Side-chain replacements in a minibinder against ParE

The target is the plasmid stabilization system protein ParE from Armatimonas.

Target sequence: MPEPVPWDLFLTDLAHEERDALFLTIGRLRGADYARRWWEGLLRATDGITEFPGPRSFMMNIAESERRRVEVRMRLYRGPDRKNPEWVACTIVFSVYDPTQQAPDMGQVRVLRYVGAKTLQAQELAQETDDSSPQETG

Starting binder sequence: VRRDRRRYRDFREFLQFLKELARALARSKRKLSPETAEAIAKLIFRAARAFRRSSGDGDVRWNARFDKALPDLALYLVFNREA

Folding the sequences together gives this model.
Amino acid sequence: MPEPVPWDLFLTDLAHEERDALFLTIGRLRGADYARRWWEGLLRATDGITEFPGPRSFMMNIAESERRRVEVRMRLYRGPDRKNPEWVACTIVFSVYDPTQQAPDMGQVRVLRYVGAKTLQAQELAQETDDSSPQETG
Amino acid sequence: VRRDRRRYRDFREFLQFLKELARALARSKRKLSPETAEAIAKLIFRAARAFRRSSGDGDVRWNARFDKALPDLALYLVFNREA
């Protein structure tokens, strides 16, 4: 008999900028068709944070929760296909808020960051090292 | 209230205008530098975000429908891909 808690979902300016930058980088490195599927999968992964069983089903980021003094959780998005390069992965970092006096009817989720894989910089460096050869970007 | 529906319709028309401009640039055989194309794509994303802002808060209420149209335009501009 559990009733789902209704959740509003928001993105911060930083989260938007990070998502957009990652998309463009992945498109440059792996081509337009892959980037489109990556983007669409990321939209679904983001939208799904508020779906059953809800945003609290995801792993807590204890360090960020302590630093920000708010519940912070993470969802890993690995890419649109069954197999993806590790460097396309993206961690969706979001905060979770219970209803307040000002918004008593719904909880809120705010996507704080879209954090790219740390191997993405290594992949970009490998591409730059190959600059003396013809470059192909999809 | 009615302004929200009109705003969404205006956003779609804005995106359509940008698609037509991108197609015109491609037909002129004009070749944007990768840096310029990326800068334009980033400006388009920022404009779309500003168009969608909820009043007063700065953060954008999530609506995947608005974001689904953006990748095709950015891909067209950045990668010179014929749509």

Every structure and binding outcome we discuss comes from a computer prediction, and none is measured.

Candidate 1. With the starting binder as our reference, we put serine in place of its Phe45 and phenylalanine in place of its Pro71. Phe45, in helix 2, rests against the target's Asp20, Phe23 and Leu24, while Pro71, in helix 3, meets the target's Phe23 and Trp39. Bottom line on this pair: much poorer predicted binding. No reliable bound arrangement emerges. We may be hollowing out one part of a hydrophobic patch while crowding another.

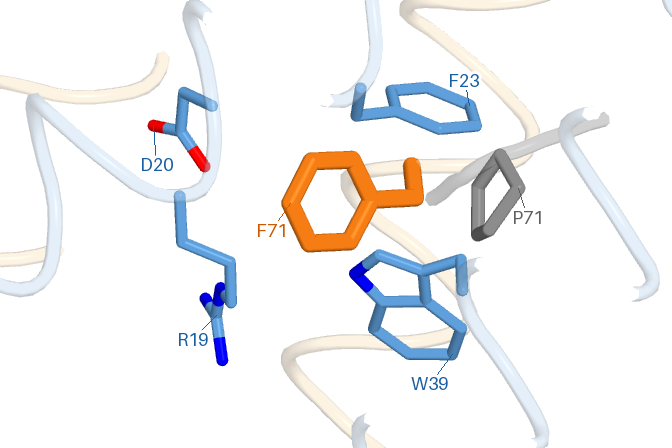
Phenylalanine (orange, new) in place of Pro71 (gray, old), with the target's Arg19, Asp20, Phe23 and Trp39 in blue. Here and below, any dashes link polar atoms that lie close in one sampled model; the description keeps to bonds found in a majority of the models.

Candidate 2. Next comes threonine in place of Arg46, which only grazes the target's Glu17 from helix 2, and lysine in place of Pro71, beside the target's aromatic rings. This variant is annotated as strongly affinity-lowering in the prediction. Its placement is uncertain. A long, charged lysine plausibly fits badly against Phe23 and Trp39, though the threonine may contribute.

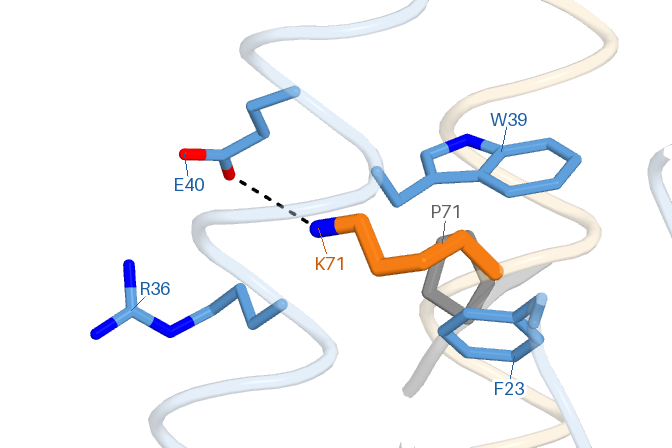
Lysine in place of Pro71, near the target's Phe23, Arg36, Trp39 and Glu40.

Candidate 3. In helix 3 we try phenylalanine in place of Leu75 and serine in place of Phe79. Leu75 nestles among the target's Phe23, Ala32 and Arg36, and Phe79 covers its Gly27, Arg28 and Ala32. When evaluated, the pair hurts predicted binding. We have no dependable complex to inspect, but the ring may be too broad for the leucine's space, and serine offers little nonpolar surface.

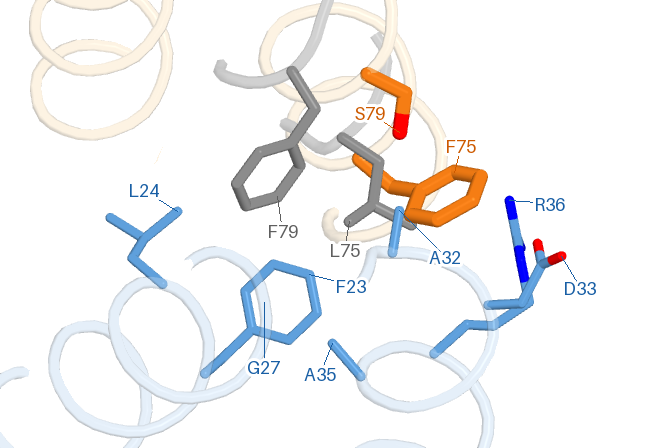
Phenylalanine in place of Leu75 and serine in place of Phe79, near the target's Phe23, Gly27, Ala32 and Arg36.

Candidate 4. Here we have tryptophan in place of Phe45, tyrosine in place of Leu75 and methionine in place of Phe79. The original residues line the target surface from Asp20 and Phe23 across to Ala32 and Arg36. Bottom line: far poorer computed binding. The binder finds no settled position. Larger rings on both sides of the target's Phe23 could overfill the interface, so simply being aromatic may not be enough.

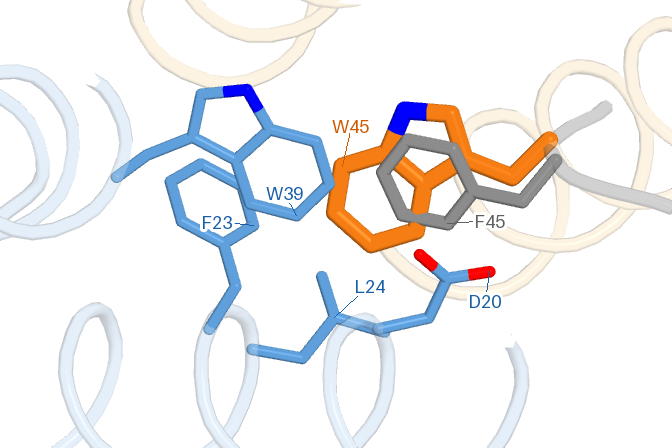
Tryptophan in place of Phe45, beside the target's Asp20, Phe23, Leu24 and Trp39.

Candidate 5. We put alanine in place of both Arg49 and Arg53, with methionine in place of Phe79, the ring over the target's Gly27. Arg49, in helix 2, forms salt bridges to the target's Asp13 and Glu17 and leans on His16; Arg53, in the following loop, also pairs with Asp13. The variant is annotated as sharply lowering predicted affinity. No trustworthy complex results. Stripping both charge and reach from this acidic patch could be costly, but we cannot separate that from the methionine.

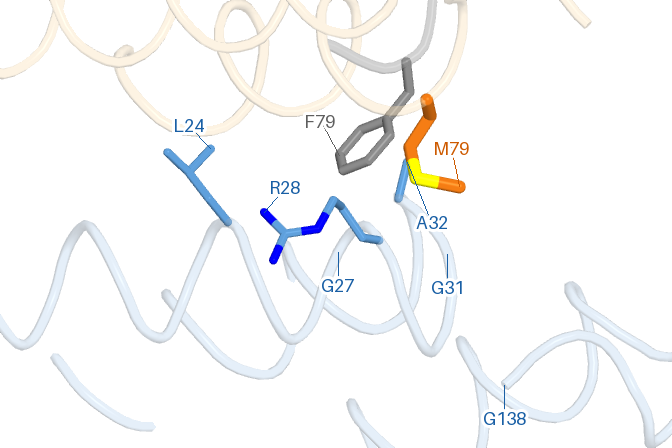
Methionine in place of Phe79, near the target's Leu24, Gly27, Arg28 and Ala32.

Candidate 6. Now take arginine in place of Phe45, which lies on the target's Phe23 and Leu24, and valine in place of Asp72, a helix 3 residue brushing its Arg36. On evaluation, these hurt modelled binding badly. The docking is unresolved. Although the target's Asp20 is nearby, a charged side chain probably cannot stand in for the ring on those nonpolar neighbours.

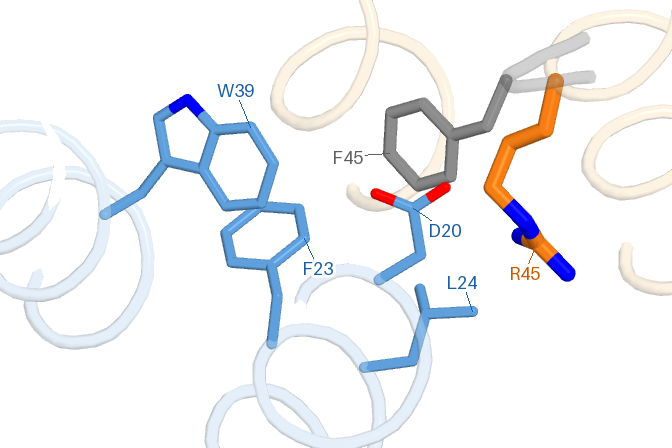
Arginine in place of Phe45, with the target's Asp20, Phe23, Leu24 and Trp39.

Candidate 7. This has histidine in place of Phe45, on that same patch, and phenylalanine in place of Arg81, a loop residue that forms a salt bridge with the target's Asp33. The bottom line is much poorer expected binding. Again the placement is unreliable. Histidine keeps a ring, but a smaller and more polar one, and phenylalanine cannot make the salt bridge. Either could matter.

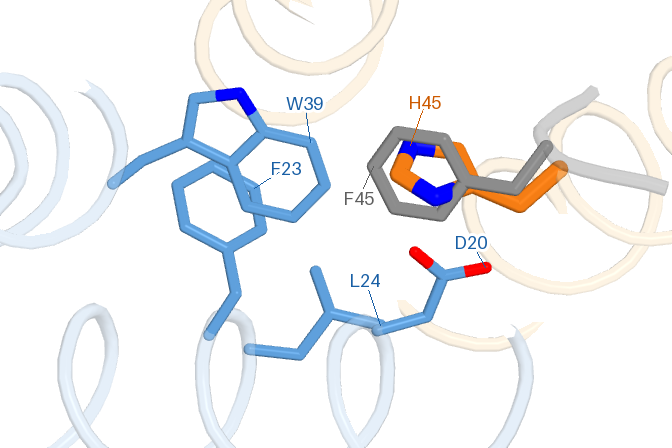
Histidine in place of Phe45, facing the target's Asp20, Phe23, Leu24 and Trp39.

Candidate 8. We try asparagine in place of Gly58, tryptophan in place of Val60 and asparagine in place of Phe79. In the binder's loop, Gly58 skims the target's Asp13, while Val60 touches His16 and hydrogen-bonds to Leu11, backbone to backbone. Phe79 covers the target's Gly27 and Ala32. This combination is annotated as greatly lowering computed affinity. With no credible complex, we can only suspect that tryptophan is too bulky for the backbone pairing, or that the loop needs glycine's flexibility.

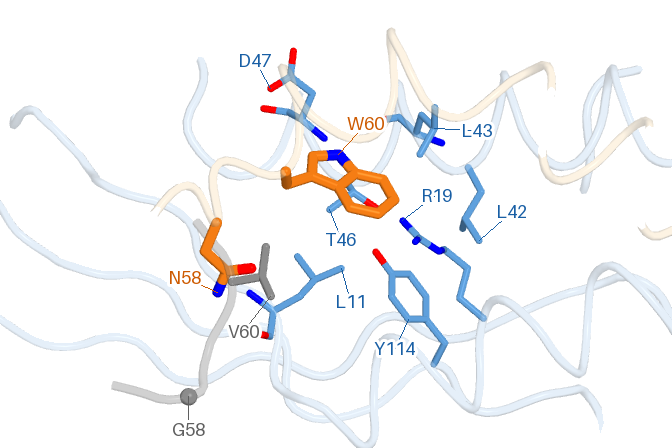
Tryptophan in place of Val60 and asparagine in place of Gly58, overlaid on the reference pose near the target's Leu11, Arg19, Leu43 and Thr46.

Candidate 9. Consider arginine in place of Lys42, which leans from helix 2 onto the target's Leu24. Evaluated alone, it neither helps nor hurts predicted binding appreciably. Arginine keeps that contact, while elsewhere the binder's Asp59 slips off the target's Leu11. Both side chains have a hydrocarbon stem, which is probably what Leu24 uses.

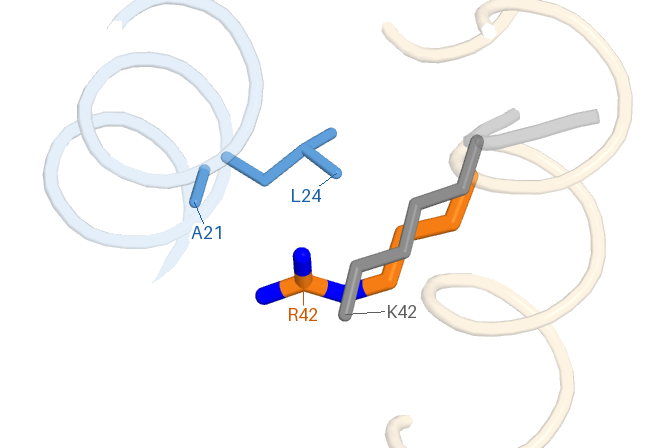
Arginine in place of Lys42, with the target's Ala21 and Leu24.

Candidate 10. We put aspartate in place of Phe45, the ring against the target's Asp20, Phe23 and Leu24. Bottom line on the aspartate: far poorer predicted binding. No convincing complex forms, and this time a single replacement is responsible. We likely lose hydrophobic packing while setting a negative charge beside Asp20. The earlier variants here also depart from phenylalanine's size or nonpolar character.

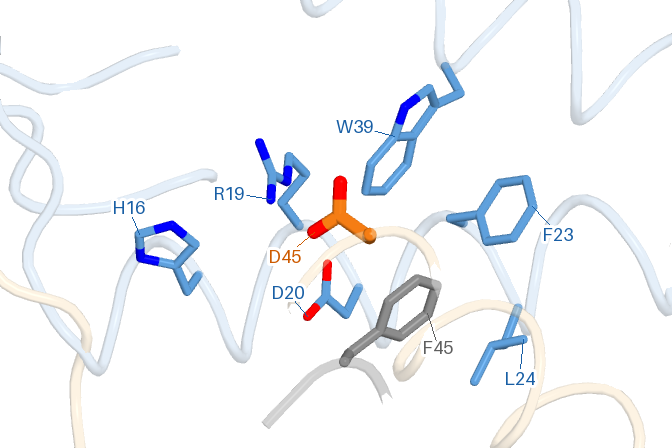
Aspartate in place of Phe45, overlaid on the reference pose beside the target's Asp20, Phe23 and Leu24.

Candidate 11. Here is threonine in place of Phe79, which spans the target's Gly27, Arg28 and Ala32. The variant is annotated as roughly affinity-preserving in the model. Threonine lets go of Arg28 but holds Gly27 and Ala32. The binder's Val78 now reaches the target's Leu24, and its Phe45 reaches Trp39, perhaps compensating. A ring appears optional at position 79, and we keep the same reference.

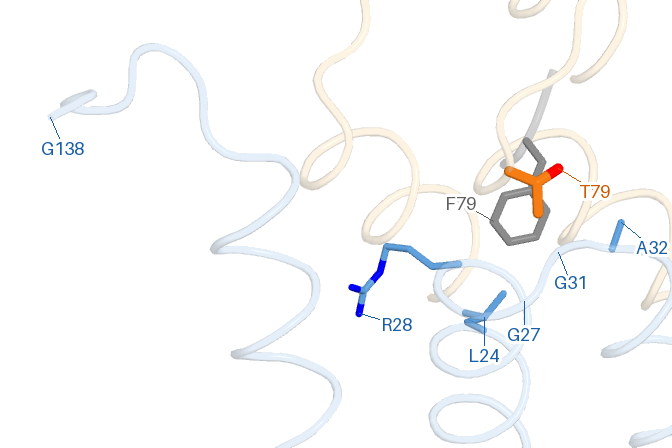
Threonine in place of Phe79, near the target's Leu24, Gly27, Arg28 and Ala32.

Candidate 12. We combine alanine in place of Arg27, leucine in place of Trp62 and leucine in place of Phe79. The binder's Arg27, in helix 1, has no lasting target contact, and Phe79 sits over the target's Gly27 and Ala32. Trp62, in the loop, lies among the target's Leu9, Leu11, Leu43, Thr46 and Asp47, hydrogen-bonding to Asp47 and, through its backbone, to Leu9. Evaluation shows the set hurting predicted binding. The binder shifts: Leu62 has no steady partner, Leu79 retains only Ala32, and Asp59 loses the target's Leu11, Thr12 and Arg110. Tryptophan probably anchors this loop, although it is not tested alone.

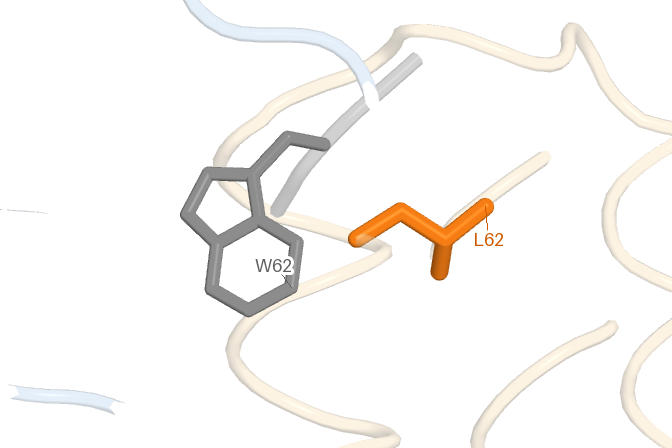
Leucine in place of Trp62, with the reference binder overlaid on the candidate's pose and no target residue near enough to draw.

Candidate 13. Next are lysine in place of Ala41, tyrosine in place of Arg46 and alanine in place of Gly58. Ala41, in helix 2, sits against the target's Leu24; the others lightly touch its Glu17 and Asp13, respectively. Bottom line: much poorer modelled binding. We get no dependable placement. Each replacement adds length or rigid bulk, and lysine may be especially hard to fit where a methyl group meets Leu24.

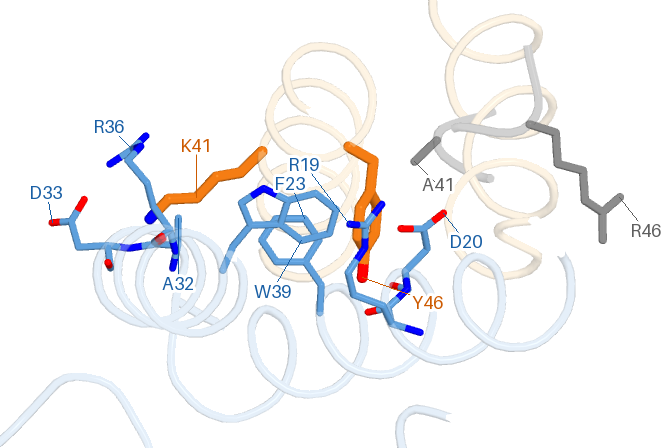
Lysine in place of Ala41 and tyrosine in place of Arg46, overlaid on the reference pose with target residues including Asp20, Phe23, Arg36 and Trp39.

Candidate 14. We put aspartate in place of Glu38, leucine in place of Asp67 and serine in place of Pro71. Glu38, in helix 2, pairs with the target's Arg28, and Pro71 meets its Phe23 and Trp39. Asp67, in helix 3, forms a salt bridge with the target's Arg19, hydrogen-bonds to Trp39 through the backbone and touches Leu43. This variant is annotated as strongly lowering expected affinity. The bound arrangement is unclear. Leaving Arg19 without its partner is one plausible cause, and a polar serine against the aromatic rings is another.

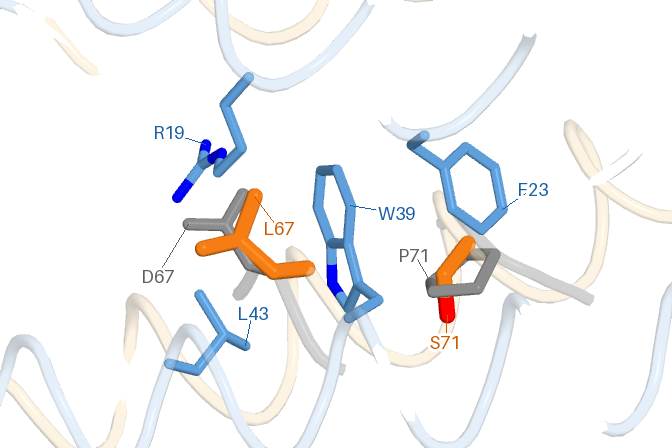
Leucine in place of Asp67 and serine in place of Pro71, with the target's Arg19, Phe23, Trp39 and Leu43.

Candidate 15. In helix 2 we try leucine in place of Arg49 and tyrosine in place of Arg52. Arg49 engages the target's Asp13, His16 and Glu17, while Arg52 sits near a like charge, the target's Arg19. When evaluated, the pair neither helps nor hurts computed binding noticeably. Leucine rests on Asp13 and His16, tyrosine has no consistent contact, and the binder's Phe45 gains the target's Trp39. Packing and relief of repulsion may offset the lost salt bridges. The reference stays.

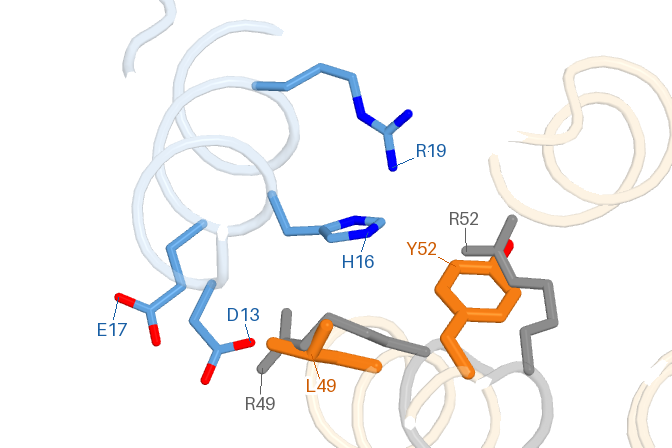
Leucine in place of Arg49 and tyrosine in place of Arg52, with the target's Asp13, His16, Glu17 and Arg19.

Candidate 16. Now we have isoleucine in place of Val60, the loop residue against the target's Leu11 and His16, and valine in place of Ala74, which just reaches its Phe23 and Leu24 from helix 3. Bottom line on this pair: improved predicted binding. Ile60 keeps the backbone hydrogen bond and the His16 contact, and Val74 settles against Phe23. The binder's Phe45 gains the target's Trp39, while its Asp59 leaves Leu11. Modest nonpolar additions may fill spare room, though neither earns the credit alone. We carry both into a new reference.

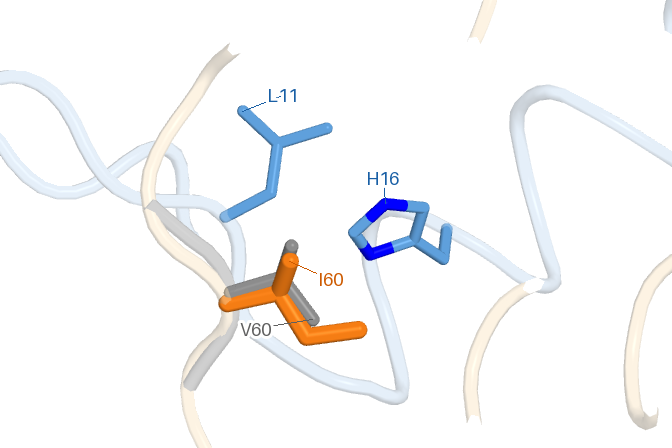
Isoleucine in place of Val60, beside the target's Leu11 and His16.

Candidate 17. On that reference we put alanine in place of Pro71, against the target's Phe23 and Trp39. The variant is annotated as affinity-enhancing in the prediction. Alanine keeps both contacts. The binder's Lys68 gains a salt bridge with the target's Glu40 and its Arg49 presses against Glu17, while Phe45 loses Trp39. Alanine may let helix 3 sit more regularly than proline does, while staying small and nonpolar, a combination that phenylalanine, lysine and serine lack. This becomes the reference.

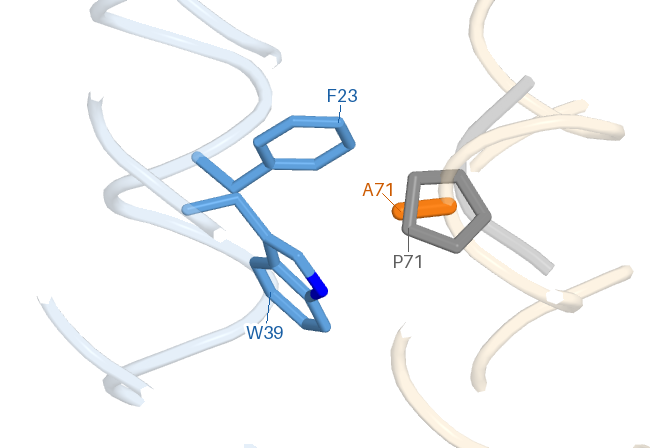
Alanine in place of Pro71, beside the target's Phe23 and Trp39.

Candidate 18. We combine leucine in place of Glu38, serine in place of Asp57 and tyrosine in place of Phe79. Glu38 has the salt bridge to the target's Arg28, Asp57 is a loop residue with no steady partner, and Phe79 covers the target's Gly27, Arg28 and Ala32. Evaluated together, they help predicted binding. Leu38 trades the salt bridge for contact with Leu24, and Ser57 stays clear of the target. Tyr79 retains Gly27 and Ala32 and hydrogen-bonds to the backbone of Arg28. Either new interaction could explain the gain, and all three replacements enter the reference.

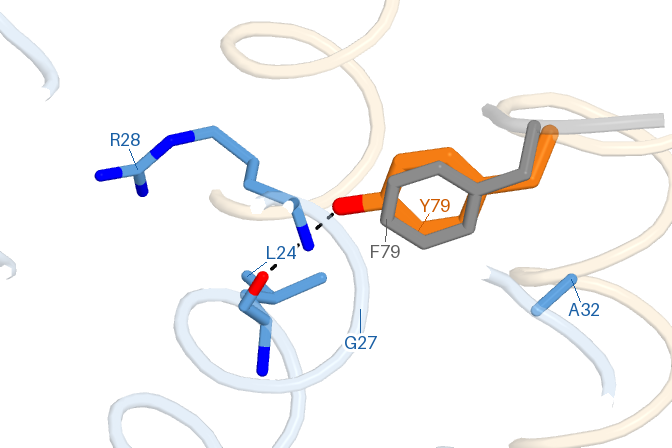
Tyrosine in place of Phe79, with the target's Leu24, Gly27, Arg28 and Ala32.

Candidate 19. We try leucine in place of Tyr79, which lies over the target's Gly27 and Ala32 and bonds to the Arg28 backbone. Bottom line on the leucine: poorer predicted binding. Only the Ala32 contact remains. Since threonine matches phenylalanine while still touching Gly27, coverage of that glycine may matter alongside the hydrogen bond. We keep the tyrosine.

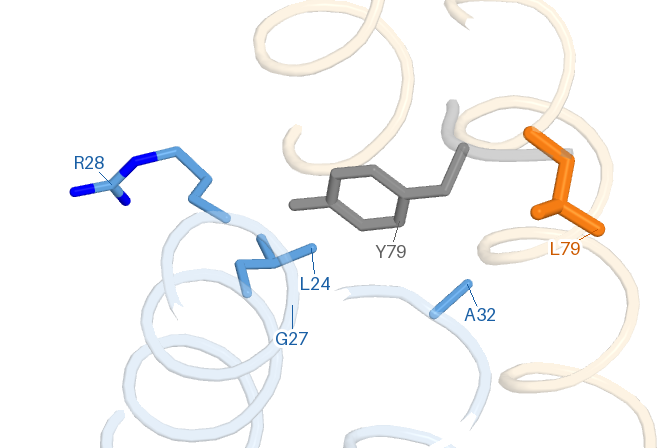
Leucine in place of Tyr79, with the target's Leu24, Gly27, Arg28 and Ala32.

The best design overall is candidate 18, carrying Leu38, Ser57, Ile60, Ala71, Val74 and Tyr79. It is predicted to bind far better than the starting binder, with a confidently modelled interface.

Final binder sequence: VRRDRRRYRDFREFLQFLKELARALARSKRKLSPETALAIAKLIFRAARAFRRSSGSGDIRWNARFDKALADLVLYLVYNREA

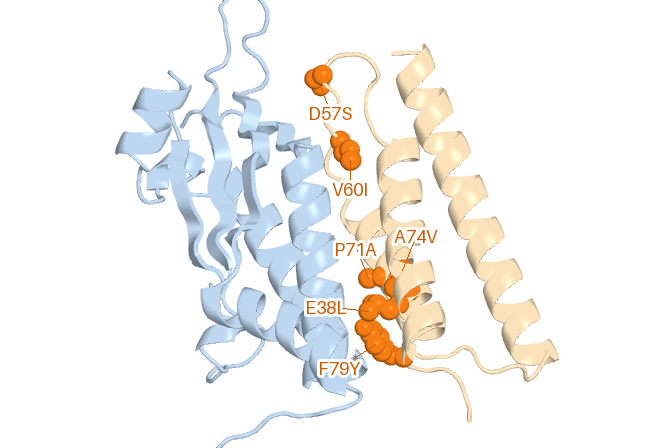
The whole final complex, with the target in pale blue, the binder in pale orange and side chains that differ from the start as orange spheres.

So what does ParE want from a binder? The predictions favor closely fitted nonpolar side chains around the target's Phe23, Leu24 and Trp39. On the binder, that means phenylalanine at 45, leucine at 75 and alanine at 71, with Ala41 and Leu38 against Leu24. Valine at 74 arrives in a favorable pair, though its contact is not prominent in the final model. At 79, they favor a side chain covering the target's Gly27 and Ala32, with tyrosine also reaching the Arg28 backbone.

In the loop, they favor keeping the binder's Ile60 and Trp62 paired with the backbone of the target's Leu11 and Leu9, and the tryptophan ring tucked against Leu43, Thr46 and Asp47. Complementary charges surround these contacts: the binder's Arg49, Arg53 and Arg61 meet the target's Asp20, Asp13 and Asp8, and its Asp59, Asp67 and Asp72 meet the target's Arg110, Arg19 and Arg36. Some salt bridges appear negotiable, since designs with leucine at binder position 38 or 49 hold up.

The predictions argue most directly against aspartate at binder position 45 and leucine in place of Tyr79. With less certainty, because the replacements come in groups, they discourage other departures from Phe45, bulky or polar residues at 71, large side chains at 41, 60 and 75, and giving up Trp62 or Asp67.